# Nanobody mutations at the interface with P-Rex1

The target is phosphatidylinositol 3,4,5-trisphosphate-dependent Rac exchanger 1 protein (P-Rex1).

Target sequence: SNAIAEKGEKLYHMMMNKKVNLIKDRRRKLSTVPKCFLGNEFVAWLLEIGEISKTEEGVNLGQALLENGIIHHVSDKHQFKNEQVMYRFRYDDG

Starting nanobody, numbered sequentially along the chain: QVQLQESGGGLVQPGGSLRLSCSASGSGIIVTRMGWYRQALGKQRELVANIGMVLPPEYIDSVKGRFTISRDNAKNMVYLQMNSLKPEDTAVYFCNAQVRREGSLGDAEDYWGQGTQVTVSS

Backbone model:
Amino acid sequence: SNAIAEKGEKLYHMMMNKKVNLIKDRRRKLSTVPKCFLGNEFVAWLLEIGEISKTEEGVNLGQALLENGIIHHVSDKHQFKNEQVMYRFRYDDG
Amino acid sequence: QVQLQESGGGLVQPGGSLRLSCSASGSGIIVTRMGWYRQALGKQRELVANIGMVLPPEYIDSVKGRFTISRDNAKNMVYLQMNSLKPEDTAVYFCNAQVRREGSLGDAEDYWGQGTQVTVSS
């Protein structure tokens, strides 16, 4: 709830940093999906910076963000996966 | 070898304050998450608070608003500021650190301090 929203806001600002290079426009078929990040890169980054100790913690955090409407699956699925699956922060929705 | 060293426990009256400290030391390590657990006489060890490198910390409900966990990432130190102490907070408090080797992407391993006694009594 409020705690997950606070975490999401911090994550968003960190991930928008160009040096982190996680949020960017990506090609899908004949279109571009703007300002999205990949699930596996999110989990790997959390491990790298020391925020999580295990990949399952990263998946759990991603799932909590998704369930609380902080991020969404680009294709409106309901599961966060540690895979090359695209997600966007609601902050970047039109 | 990873070593955890705790300090700051003691005897305090109800309503009082204590500050616990813990350092994690070792060569070539990354300390990912740190936290405090406590164990009262005859009870199981329970999480009190934990914190990662960047996101806001997590607390059990019974200490929210009274305890504050913080960390100094450069020194691998974690602190627990304990305000408005109650007799129910009486326990041995243990520092926990989850540690991995630099360059490793494997799971971190748990390390524990020897504990520091906190007694809240009139």

All structures and effects described here are computed predictions, not measurements.

## CDR2 and CDR3 at the helices and loop

The first step is P56Y in the binder's CDR2, and predicted affinity turns out lower. P56 packs against the target's helical E6 and K7, whereas the tyrosine variant has no reliable pose. Proline's compact, rigid ring may suit this spot better than a large aromatic. The starting design remains the template.

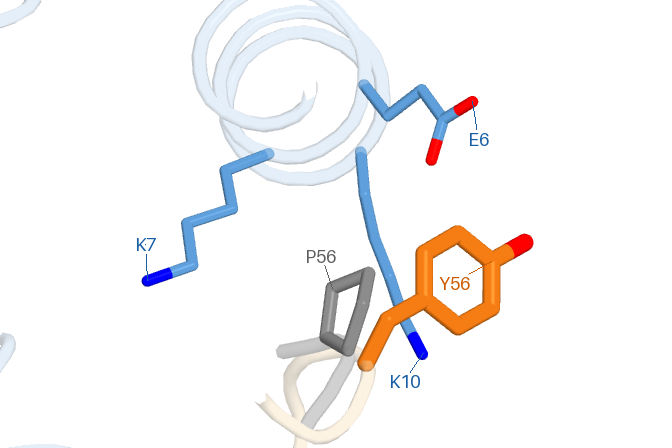
P56Y beside target E6, K7 and K10, with the old side chain gray, the new one orange and target residues blue. The close-ups each come from a single predicted structure, whose polar contacts are dashed; some don't hold up in repeat predictions, and the text doesn't count them.

R100Y, in CDR3, is expected to leave the binder far less able to bind. R100 hydrogen-bonds to the backbone of target L47 and E48, at the end of a helix, where exposed carbonyls generally welcome a positive donor. Tyrosine probably cannot fill that role, although the model finds no dependable complex to inspect.

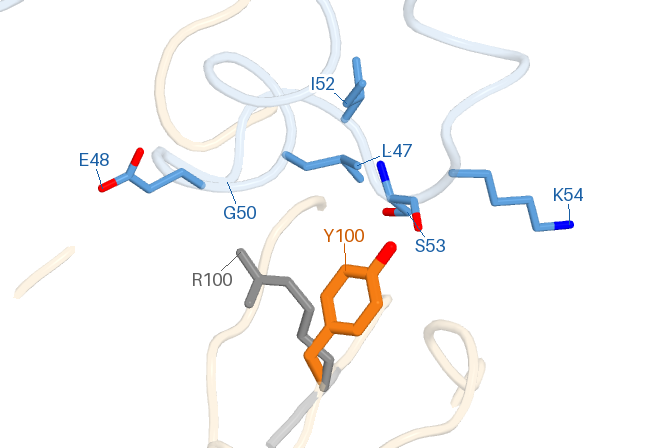
R100Y laid onto the earlier pose, near target L47, E48 and G50.

With M53L in CDR2, modelled binding is much weaker than the template's. M53 rests on target G50, and its backbone hydrogen-bonds to E51. The leucine variant's placement is uncertain, but its branching may fit this loop less easily than flexible methionine does.

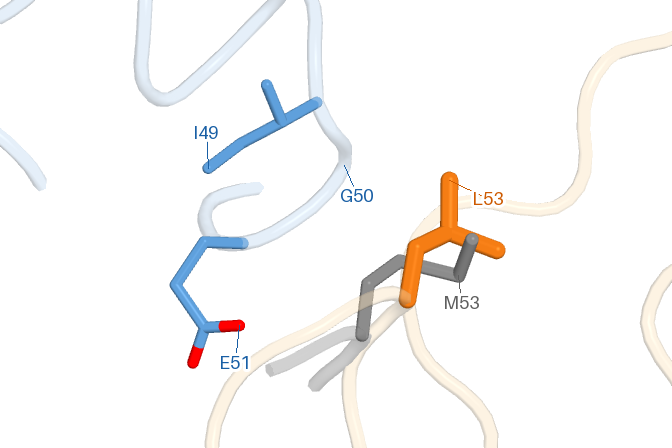
M53L with target I49, G50 and E51.

Q98A and R101P, together in CDR3, bring a predicted gain in binding. Q98 packs against and hydrogen-bonds to target S53, which alanine only grazes. Position 101 has no lasting contact either way. Binder T32 also loses its hydrogen bond to S53, while binder M53 and D107 gain hydrogen bonds to the backbone of target G50 and T55, respectively.

Perhaps a smaller side chain or a stiffer CDR3 lets the loops settle better, but neither mutation can be credited alone. Both enter the template.

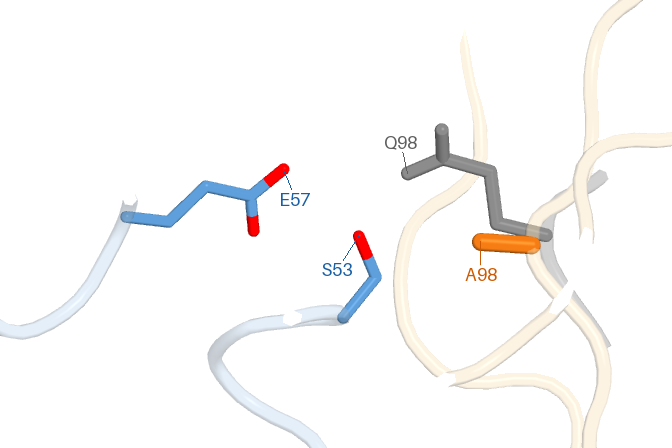
Q98A near target S53 and E57.

## CDR2 along the K7 helix

For L55Q with Y59T, both in CDR2, the computed verdict is strongly detrimental. L55 lies against target K7, K10, L11 and E51, and its backbone hydrogen-bonds to E51. Glutamine instead packs against and hydrogen-bonds to E48 in a shifted pose, and binder R33 loses its salt bridge to E51.

Position 59 has no persistent contact before or after. The likelier cause is therefore the loss of a hydrophobic anchor among L11 and the lysines' aliphatic stems, though this step cannot separate the mutations.

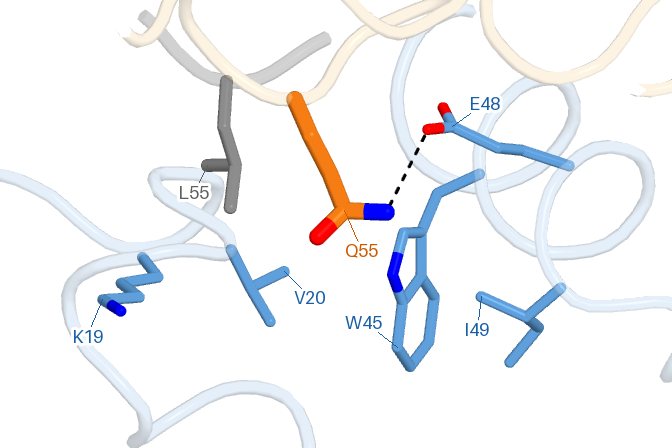
L55Q near target W45, E48 and I49, with the old binder laid onto the new pose.

Predicted affinity after P57E in CDR2 comes out much lower. Neither residue keeps steady contact with the target. Binder E58 gains packing against K7 and binder D110 a salt bridge to K54, but the backbone bond between binder M53 and target G50 disappears. Proline may be holding CDR2 in shape.

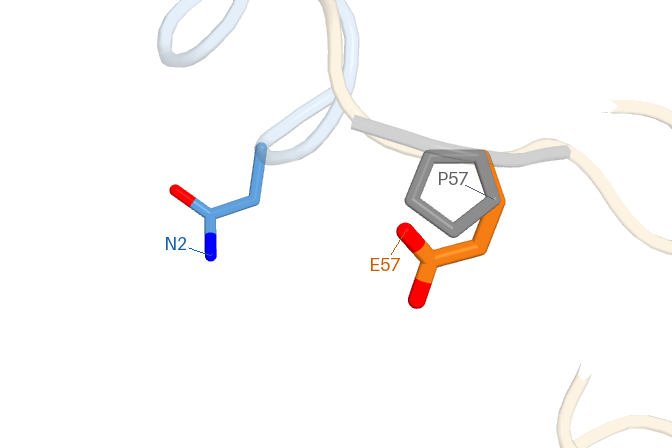
P57E with target N2.

The neighboring mutation E58D is expected to make the binder better able to bind. Both acids form a salt bridge with target K7, so the contacts do not explain the gain. Aspartate's shorter chain might hold the charge in place with less flexibility to lose. D58 joins the template.

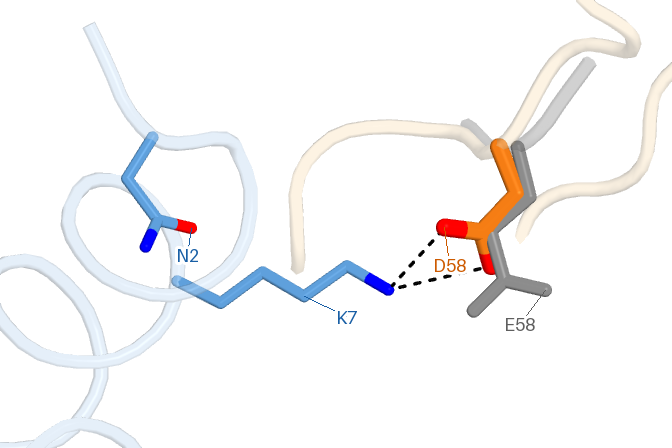
E58D with target N2 and K7.

## CDR1 and CDR2 at the G50 loop and K7

Combining T32P in CDR1 with D58V makes modelled binding far weaker than the template's. Binder residue 32 moves from target G50 and S53 to I49 and G50, and valine gives up the salt bridge to K7. Binder R33 also loses its salt bridge to E51, M53 its bond to G50, and R100 its bond to E48. Either mutation could contribute.

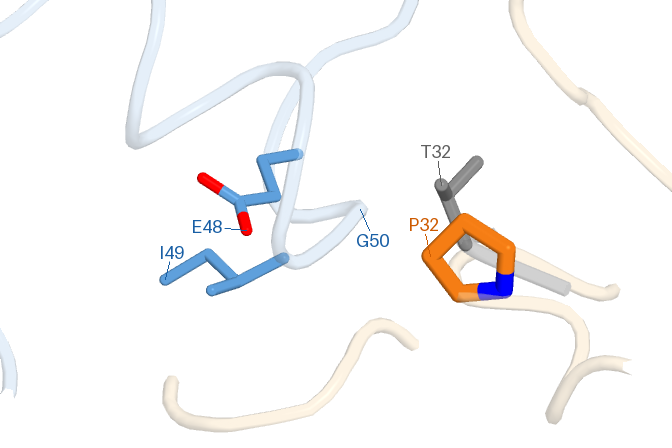
T32P near target E48, I49 and G50, with the old binder laid onto the new pose.

V31I in CDR1 with M53I gives a large predicted loss. Position 31 makes no stable contact in either form. Isoleucine at 53 keeps the packing on target G50 and the bond to E51, but loses methionine's contact with I49 and backbone bond to G50. Binder R100 and D107 lose their bonds to E48 and T55, respectively. Together with M53L, this suggests that branching fits poorly here, although V31I may share the blame.

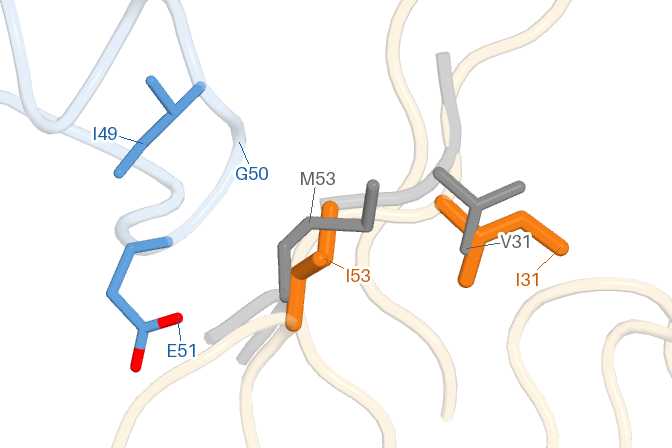
M53I and V31I, with target I49, G50 and E51.

D58Q is judged detrimental to predicted binding. Neutral glutamine makes no sustained contact where aspartate pairs with target K7. Since both acids form that salt bridge and neither valine nor glutamine can, negative charge appears to be what this position needs.

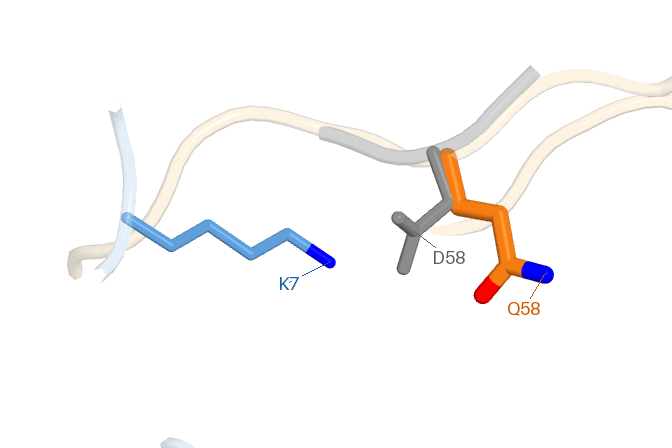
D58Q with target K7.

Following T32V, computed affinity is far lower. Valine keeps threonine's packing on target G50 and S53 and adds I52, yet binder M53 loses its bond to G50, R100 its bond to E48, and R33 its contact with I52. The side chains are nearly the same size, so threonine's hydroxyl may help organize this region, even without a hydrogen bond to the target in the template.

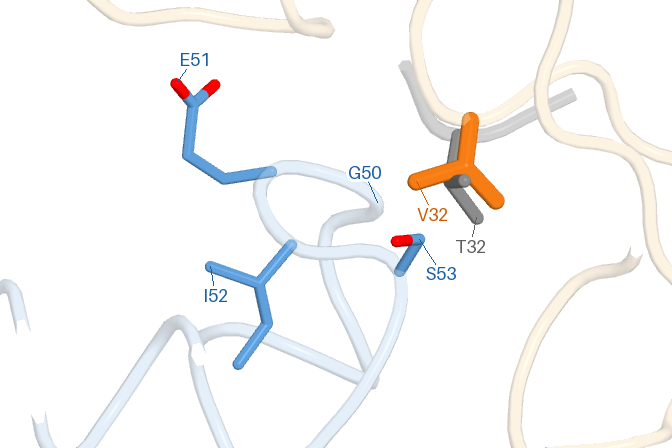
T32V with target G50, E51, I52 and S53.

G52Q in CDR2 should, by prediction, leave the binder much less able to bind. Glycine only brushes target G50 and E51, while glutamine packs against E51. Binder R33 abandons E51 and I52 for a hydrogen bond to S53 and a salt bridge to E57, and T32 also bonds to S53. The new side chain seems to crowd R33 out, and the replacement contacts do not compensate.

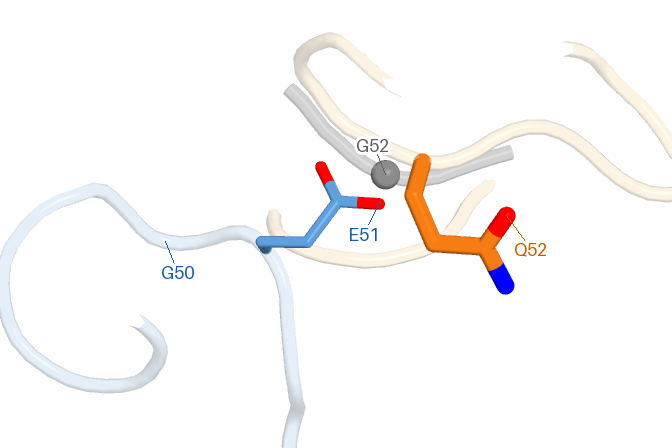
G52Q with target G50 and E51.

When T32P is paired with L55G, expected binding falls far below the template's. No trustworthy pose emerges. Glycine removes the side chain that lies against target K7, K10, L11 and E51, while proline may distort CDR1 beside G50 and S53. Their separate effects are unknown.

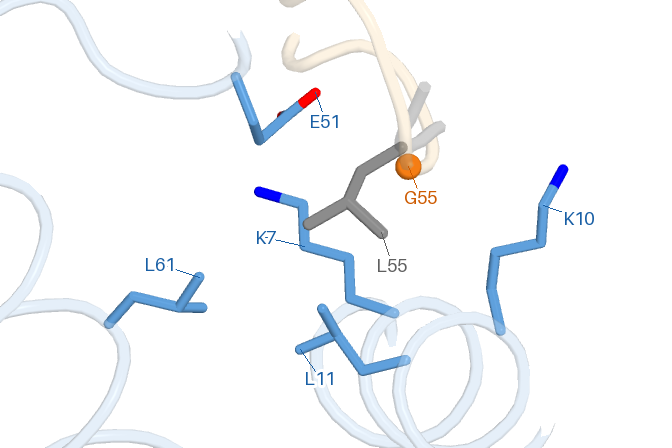
L55G laid onto the earlier pose, near target K7, K10, L11 and E51.

## CDR3 and the residues facing E51

L105M with D107V, both in CDR3, makes little difference to predicted binding. Methionine packs on target E48 as leucine does. Valine keeps aspartate's packing on K54 but loses the hydrogen bond to T55's backbone, and binder T32 loses contact with S53. These positions appear tolerant, unless the two effects cancel. The template keeps L105 and D107.

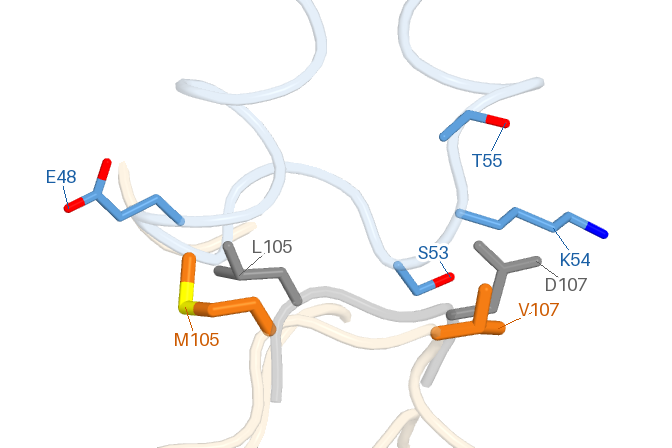
D107V and L105M with target E48, S53, K54 and T55.

For R33Y in CDR1, the modelled effect is severely detrimental. R33 forms a salt bridge with target E51, hydrogen-bonds to its backbone and packs against I52. The tyrosine variant cannot be placed with confidence, plausibly because a neutral ring cannot replace that charge pairing.

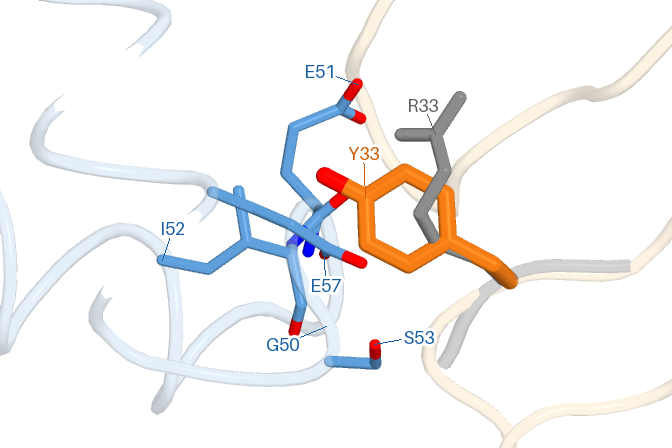
R33Y laid onto the earlier pose, near target E51, I52 and E57.

With G52K, predicted affinity ends up much lower. Lysine packs against target E51, which glycine hardly touches, but forms no salt bridge. Binder R33 loses its salt bridge and hydrogen bond to E51, and new contacts, including binder L105 on target L47, do not make up for it. Glutamine and lysine both displace R33, which points to a lack of room whatever the charge.

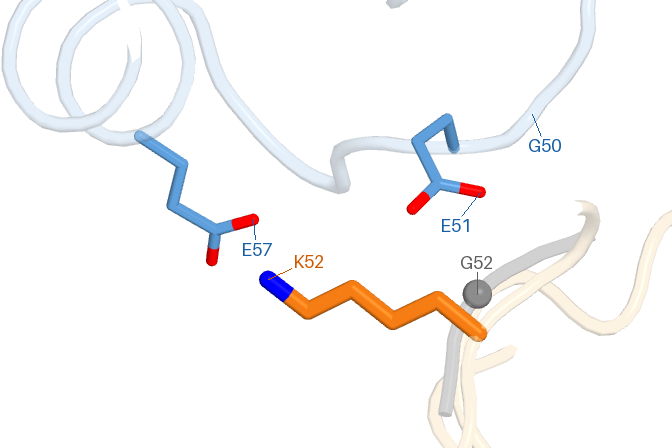
G52K with target G50, E51 and E57.

## The interface as a whole

The best design carries E58D, Q98A and R101P. It is predicted to bind far better than the starting nanobody, with moderate confidence in its interface.

Final sequence: QVQLQESGGGLVQPGGSLRLSCSASGSGIIVTRMGWYRQALGKQRELVANIGMVLPPDYIDSVKGRFTISRDNAKNMVYLQMNSLKPEDTAVYFCNAAVRPEGSLGDAEDYWGQGTQVTVSS

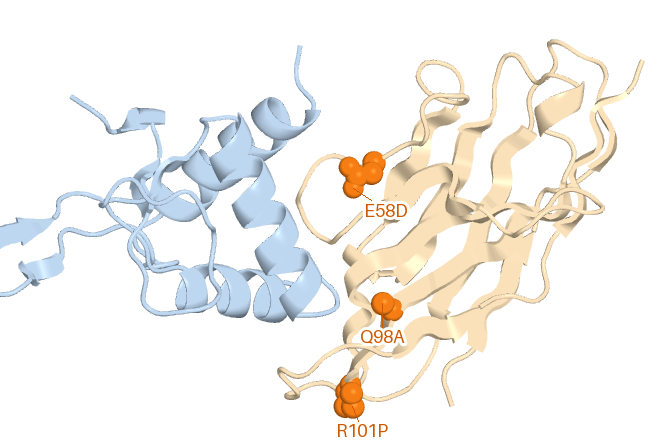
The final complex, with the target pale blue, the binder pale orange and side chains that differ from the start as orange spheres.

The predictions favor a binder built around the target's G50–K54 loop, especially E51. That means arginine at binder position 33 for the salt bridge, glycine at 52 to leave it room, threonine at 32 and flexible methionine at 53. The backbone of binder residues 53–55 bonds to this loop, as does that of A108.

Along the target's K7 helix, the models prefer hydrophobic leucine at binder position 55, prolines at 56 and 57, and an acid at 58, with aspartate ahead of glutamate. In CDR3, they favor R100 for the backbone of target L47 and E48, and A98 with P101 as a pair, while 105 and 107 look more forgiving.

Avoid tyrosine at 33, 56 or 100, long side chains at 52, branching at 53 and neutral residues at 58. Be wary, too, of mutations that add contacts while disturbing the R33–E51 salt bridge or the M53–G50 backbone bond, since those trades consistently lower predicted binding.